The target was the bacterial small ribosomal subunit protein bS20.

Target sequence: MANTRSAAKRARQTVKRSLRNRSAVTRLRTMQRQVRSAATPSGDQIRAVISAIDKAAKRGVIHLNAANRRKARLNKALATL

Starting antibody Fv, with heavy (HC) and light (LC) chains each numbered sequentially: VH: EVQLQQSGPELVKPGASVKMSCKASGYTFTNHFMHWVKQKPGQGLEWIGYIAPRKGVIKYNEKFKGKATLTSDKSSSTAYMELSSLTSEDSAVYYCARNDYFDYWGQGTLVTVSA VL: DIVMTQSPATLSVTPGDRVSLSCRASQSIDDYLHWYRQKSHESPRLLIKYADELESGIPSRFSGSGSGSDFTLSINSVEPEDVGVYYCQNDDYDPFTFGSGTKLEIK

Computed backbone of the complex, before any changes:
Amino acid sequence: MANTRSAAKRARQTVKRSLRNRSAVTRLRTMQRQVRSAATPSGDQIRAVISAIDKAAKRGVIHLNAANRRKARLNKALATL
Amino acid sequence: EVQLQQSGPELVKPGASVKMSCKASGYTFTNHFMHWVKQKPGQGLEWIGYIAPRKGVIKYNEKFKGKATLTSDKSSSTAYMELSSLTSEDSAVYYCARNDYFDYWGQGTLVTVSA
Amino acid sequence: DIVMTQSPATLSVTPGDRVSLSCRASQSIDDYLHWYRQKSHESPRLLIKYADELESGIPSRFSGSGSGSDFTLSINSVEPEDVGVYYCQNDDYDPFTFGSGTKLEIK
């Protein structure tokens, strides 16, 4: 017979991971908005966001295709510097 | 105040080319993308491409490669678009617009292609 | 290409009405969605950028919401000057694409 404590533990761990992922996505959105809203964002700001996107993709927080699109837009912004 | 002043209307024959201008003032020209957008009479909007004037980086909508050529002149803060091999499908108003979220638009350049 | 589907095509209202305009993307564009109004014989004007950021100089009766693929522009009390065609724009995928527009008119 399956262990209901193991099922409950897995459920608690799933909720915890989900909350962390939403926090990371929210922070990444905030970083991107700050760069997008600046008339002349610094190259350092842009590179910091690219690094954050790479980290999120490595952890599986965002899909690789979404990460690649976001980085392409940031590299486009670097081209104006 | 930011302004984008476009060149006047063009009446041209099929097969010809036309080059239009978009003169920017009220901001640092090299700090912002310049996009171009097509609007046929009574129809919606279609993105053509952009130029990033500082380094001359250009991106085209694939549909307009070979049709449109984007350039700019930093010393006069002016963006240019040339349309080649004109057909009646090219008859439209063409806008320049600043940034990816198009916060400022030129007044438009009407191009009419007539035999 | 991302298809941007706007509805309704035409919306006829009375001044003071609260209205909502729909824009749907054919796949997720996160919040890379902008709203414009084009009055007759004028250039488009930016109203909302990044789904929910009100552009400077735009009246506070305008607001935007949504993320992913389903977006709404709201006007909480329509004024006669709001007549025009409203467009949404994807700037997440190449090429940038626009919806076909919603025409707002006064009864």

All structures and binding outcomes described here were computed, and none was measured.

## Design 1

LC Y32D ranked worse than the starting design, which served as the first reference. The CDR-L1 tyrosine had hydrogen-bonded to target Q32 and lain against R36, R70 and R73. Aspartate complements arginine in charge but lacks the ring's reach and flat surface, which may have mattered more. The mutant could not be placed reliably on the target.

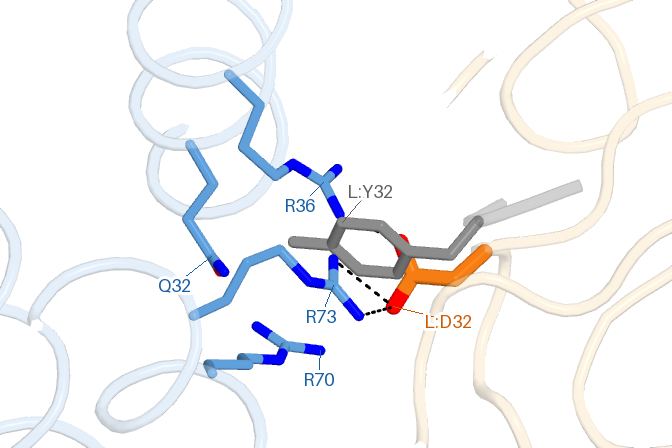
LC Y32D near target Q32, R36, R70 and R73, with the old side chain in gray, the new one in orange and target residues in blue. Here and below, any dashes link polar atoms that lie close in one sampled model; the description keeps to bonds found in a majority of the models.

## Design 2

HC F33D, in CDR-H1, left the ranking about the same. Phenylalanine had rested against target K76 and T80. Aspartate lost T80 but kept K76 and formed a salt bridge with it, while LC D92 gained a backbone hydrogen bond with target R69. The new polar contacts may have offset the lost packing. The reference was unchanged.

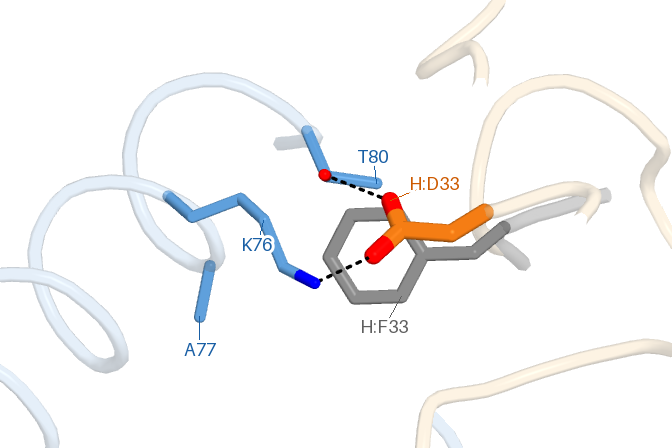
HC F33D with target K76, A77 and T80.

## Design 3

Together, HC K55F and LC D31W ranked worse. The CDR-H2 lysine had hydrogen-bonded to the backbone of target L81, and the CDR-L1 aspartate had formed salt bridges with target R29, R33 and R36. Both charged groups gave way to bulky aromatics, and no dependable binding geometry emerged. Either mutation could have been responsible.

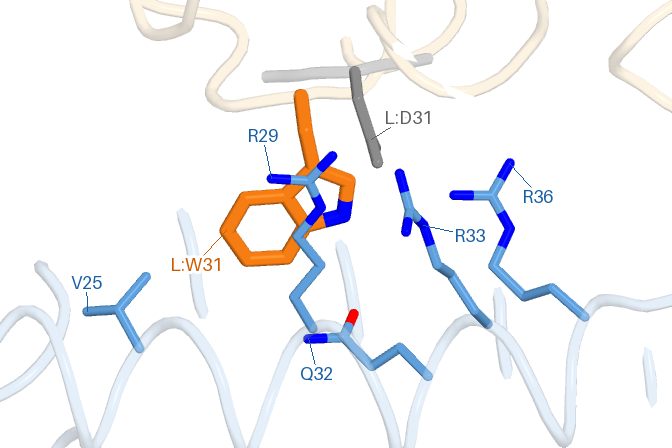
LC D31W with target V25, R29, Q32, R33 and R36.

## Design 4

The CDR-H1 pair HC T30I and HC N31S ranked better and became the reference. Position 30 only grazed target T80, before and after. At position 31, asparagine had contacted target T40, whereas the smaller serine lightly touched T80. LC D92 also gained a salt bridge with target R73, suggesting a small, favorable shift of the interface, although neither mutation could be credited alone.

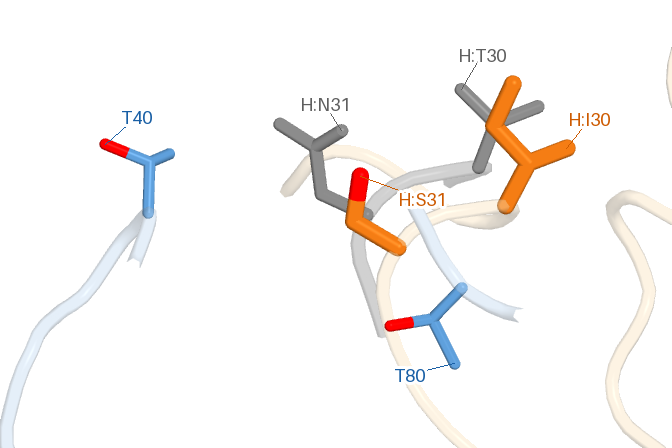
HC N31S and HC T30I with target T40 and T80.

## Design 5

Combining HC R54E with LC Y32E gave a design that ranked far worse and had no reliable docked structure. The CDR-H2 arginine had lain along target T80 and L81, hydrogen-bonding to their backbone. Glutamate cannot donate such bonds and might be repelled by the target's nearby C-terminus. The design also gave up the tyrosine's contacts with target Q32 and R73, so the cause remained ambiguous.

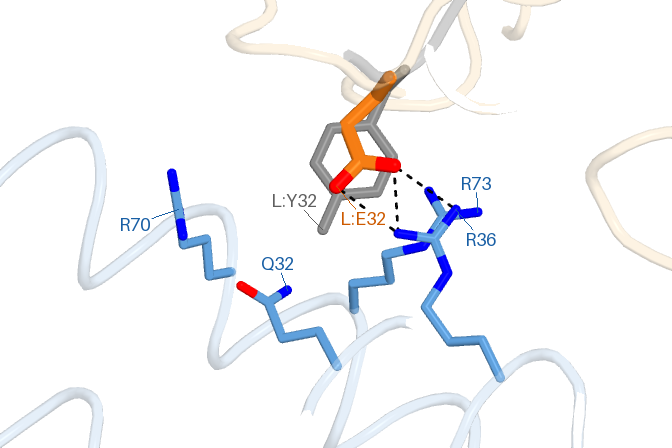
LC Y32E with target Q32, R36, R70 and R73.

## Design 6

LC Y32D, now made on the design 4 reference, ranked far worse. Here the tyrosine had hydrogen-bonded to target Q32 and packed against R73, and its replacement again left the complex poorly defined. As a lone mutation, this supported the inference that a short acid could not stand in for the ring, even among arginines.

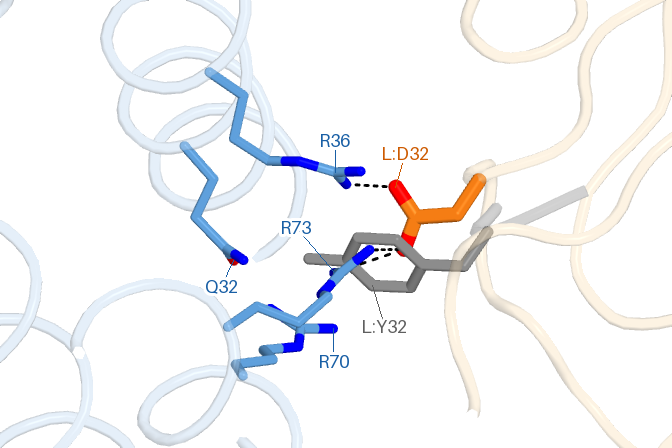
LC Y32D with target Q32, R36, R70 and R73.

## Design 7

With HC F33L, the design ranked better and was carried forward. Leucine preserved the packing against target K76 and T80. Elsewhere, HC K55 gained a hydrogen bond to the backbone of target L78, and LC D30 a salt bridge with target R29, while the LC Y32 bond to target Q32 and the LC D92 packing against target R69 disappeared. Leucine may have fitted more easily than the ring while keeping the T80 contact that aspartate had lost.

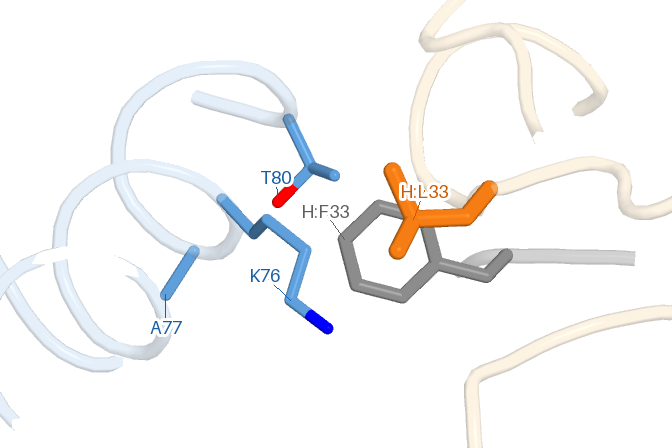
HC F33L with target K76, A77 and T80.

## Design 8

The CDR-L3 mutations LC D91E and LC Y93N ranked worse as a pair. LC D91 had held target R73 through a salt bridge and a backbone hydrogen bond, but glutamate scarcely reached it despite having the same charge. Asparagine at position 93 still contacted target R69, without the tyrosine's hydrogen bond. HC K55 also lost target L78 and A79. Side-chain geometry probably mattered, though the two effects could not be separated.

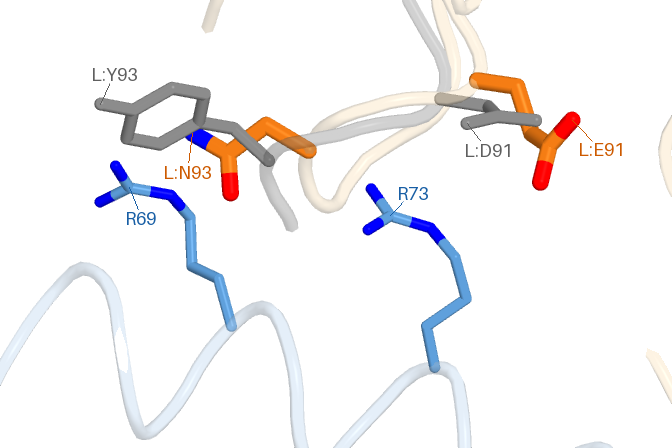
LC D91E and LC Y93N with target R69 and R73.

## Design 9

On its own, LC D91N ranked worse. The neutral amide lost the salt bridge and backbone hydrogen bond with target R73 and only brushed K76. In CDR-H2, HC R54 no longer packed against target T80, and HC K55 lost target L78 and A79. On this background, the aspartate's hold on R73 seemed to help seat both chains.

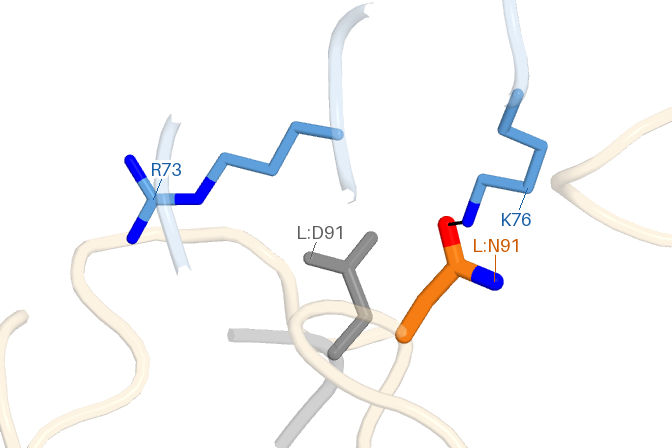
LC D91N with target R73 and K76.

## Design 10

No appreciable change in rank followed HC V57I, and it was not kept. The CDR-H2 valine had sat against target A79, which the larger isoleucine touched only marginally. HC K55 lost target L78 and A79, while LC D31 gained a salt bridge with target R29. The extra methylene appeared to offer nothing against so small a partner.

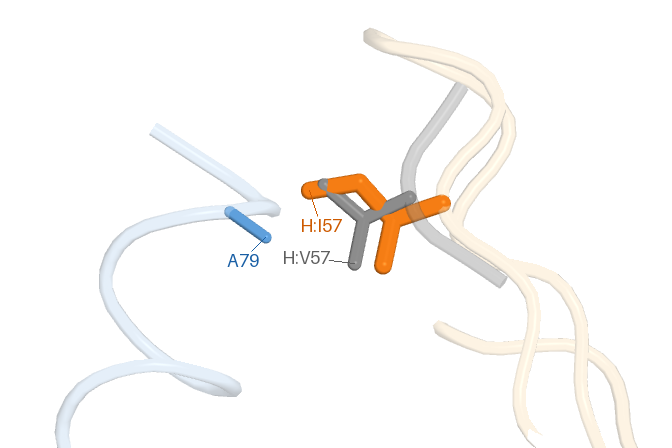
HC V57I with target A79.

## Design 11

HC R54M with LC D31Y ranked worse. Methionine retained the packing against target T80 and L81 but lacked arginine's hydrogen bonds to their backbone. Tyrosine replaced the salt bridges to target R33 and R36 with glancing contacts to R29, Q32 and R36. Gains elsewhere, including a salt bridge from HC D100 to target R73, apparently did not compensate for one or both losses.

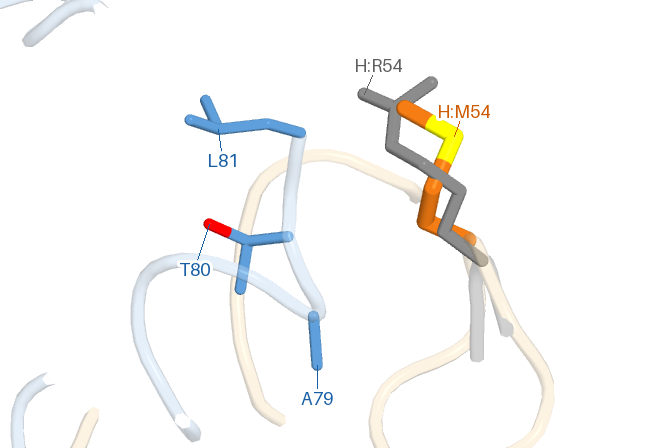
HC R54M with target A79, T80 and L81.

## Design 12

The design carrying HC Y50W and LC I29L ranked better and replaced the reference. In CDR-H2, tryptophan lay against target K76 as tyrosine had, and its broader ring may have covered the lysine more fully. LC position 29, in CDR-L1, made no persistent target contact in either form, though it could have influenced loop shape. The contacts did not reveal which mutation helped.

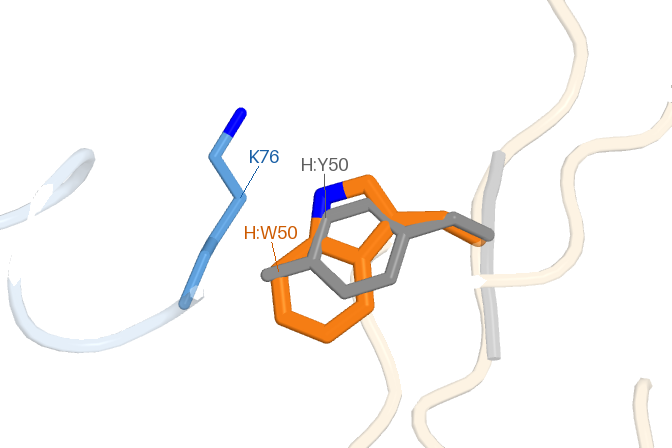
HC Y50W with target K76.

## Design 13

HC V57L ranked about level with the reference, which was retained. Leucine made only faint contact with target A79, where valine had packed, and HC K55 lost its hydrogen bond to the backbone of target L78. As with isoleucine, a larger aliphatic side chain was tolerated without benefit.

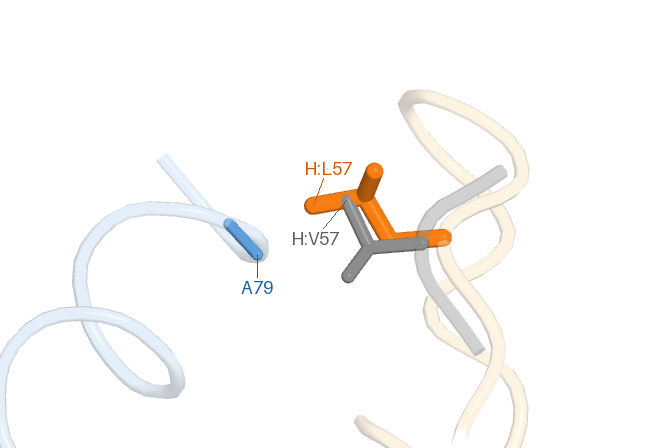
HC V57L with target A79.

## Design 14

Pairing HC V57I with LC D91N left the rank essentially unchanged, and neither was adopted. Isoleucine packed against target A79. Asparagine this time kept the backbone hydrogen bond with target R73 and replaced the salt bridge with another hydrogen bond, although the CDR-H2 contacts lost in design 9 were lost again. Keeping hold of R73 may explain the milder result, whether enabled by the newer reference or by HC V57I.

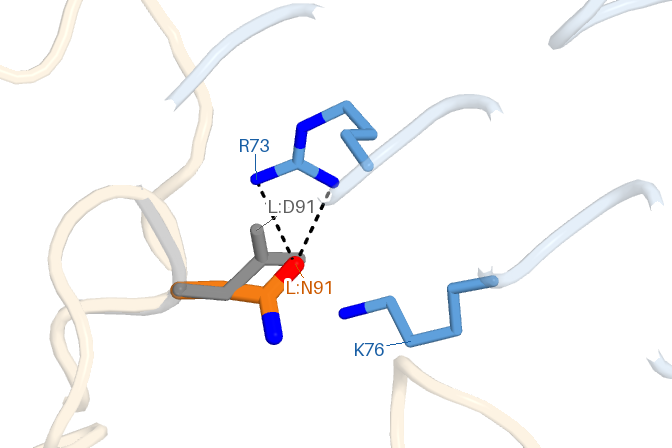
LC D91N with target R73 and K76.

## Design 15

LC Y50Q, in CDR-L2, ranked far worse. Glutamine kept the tyrosine's contact with target R36 and even added a hydrogen bond, and LC D92 regained packing against target R69. However, LC D30 lost its salt bridge with target R29, and HC K55 lost target L78 and A79. The ring may have supported the arginine better than a flexible amide, but the contacts did not explain the size of the drop.

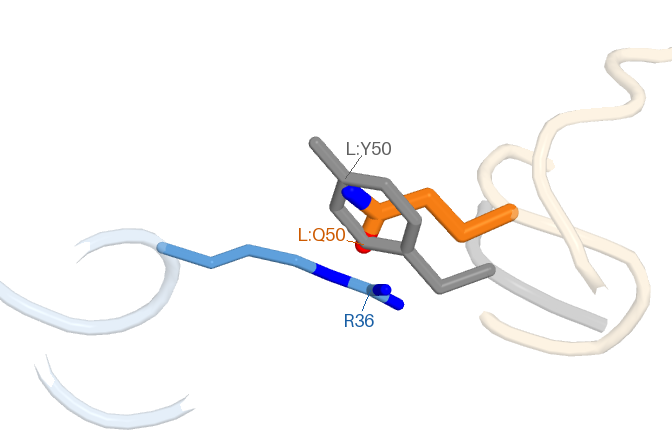
LC Y50Q with target R36.

## Design 16

A design with HC S31Q and LC Y32E ranked far worse, and its position on the target was uncertain. The serine had only skimmed target T80, whereas the tyrosine had packed against target R73. Earlier results at LC position 32 made the lost ring the likelier cause, though a contribution from the larger glutamine could not be excluded.

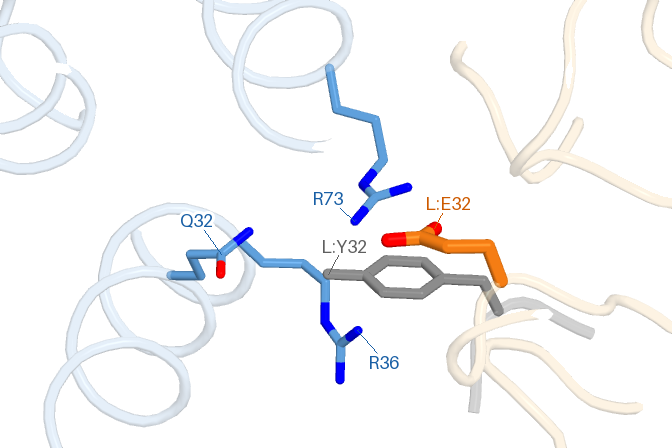
LC Y32E with target Q32, R36 and R73.

## Design 17

HC D100S and LC D92G together ranked far worse. The CDR-H3 aspartate had packed against target K76 and formed a salt bridge with it, and the CDR-L3 aspartate had paired with target R69 and R73. Without these acids, no credible complex was obtained. Lost charge pairing along this basic helix was a plausible cause, but each mutation's share was unknown.

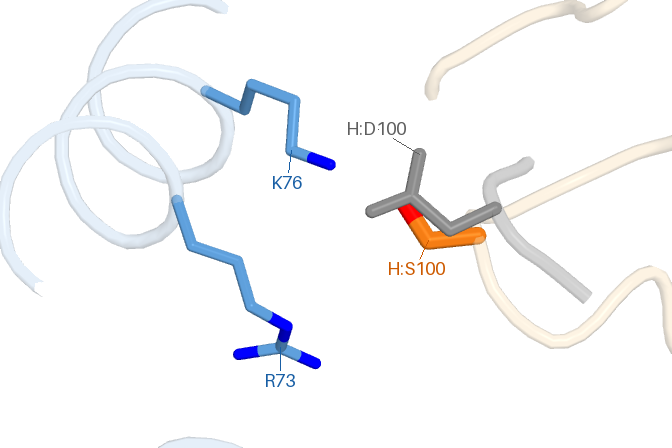
HC D100S with target R73 and K76.

## Final design and target preferences

The best design overall was design 12, which carried HC T30I, N31S, F33L and Y50W with LC I29L. It ranked far better than the start, and its interface was predicted with moderate confidence.

Final sequence: VH: EVQLQQSGPELVKPGASVKMSCKASGYTFISHLMHWVKQKPGQGLEWIGWIAPRKGVIKYNEKFKGKATLTSDKSSSTAYMELSSLTSEDSAVYYCARNDYFDYWGQGTLVTVSA VL: DIVMTQSPATLSVTPGDRVSLSCRASQSLDDYLHWYRQKSHESPRLLIKYADELESGIPSRFSGSGSGSDFTLSINSVEPEDVGVYYCQNDDYDPFTFGSGTKLEIK

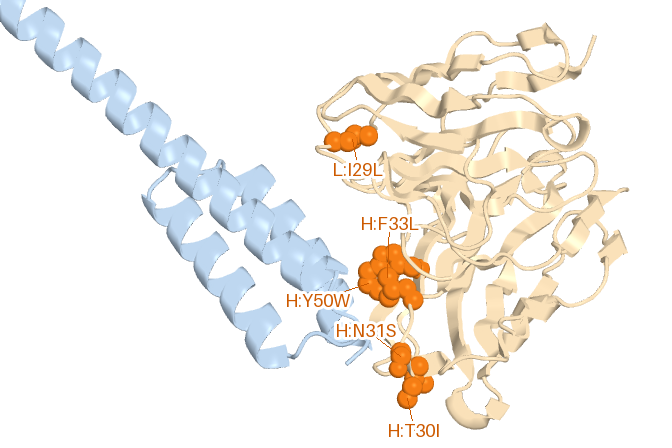
The whole final complex, with the target in pale blue, the binder in pale orange and side chains that differ from the start as orange spheres.

The predictions favored acids facing the target's basic helices. LC D30, D31 and E53 served the patch of target R29, R33 and R36, while LC D91, LC D92 and HC D100 served target R69, R73 and K76. Support for individual acids came mostly from contacts and paired mutations. At LC position 91, aspartate was the safest choice, and asparagine was tolerated only when it still engaged R73.

Charge alone was not enough. The predictions most clearly favored keeping the rings of LC Y32 against target R73 and LC Y50 against target R36, and LC Y93 added a hydrogen bond to target R69. Around target K76 and T80 they preferred leucine at HC position 33, with tryptophan at HC position 50 as part of a favorable pair. At the target's C-terminal end, HC R54 and K55 supplied long hydrogen-bond donors for the backbone, and HC V57 sufficed against target A79.

The changes to avoid, on these predictions, were acids at LC position 32, glutamine at LC position 50, and combinations that removed the paired aspartates or the CDR-H2 donors.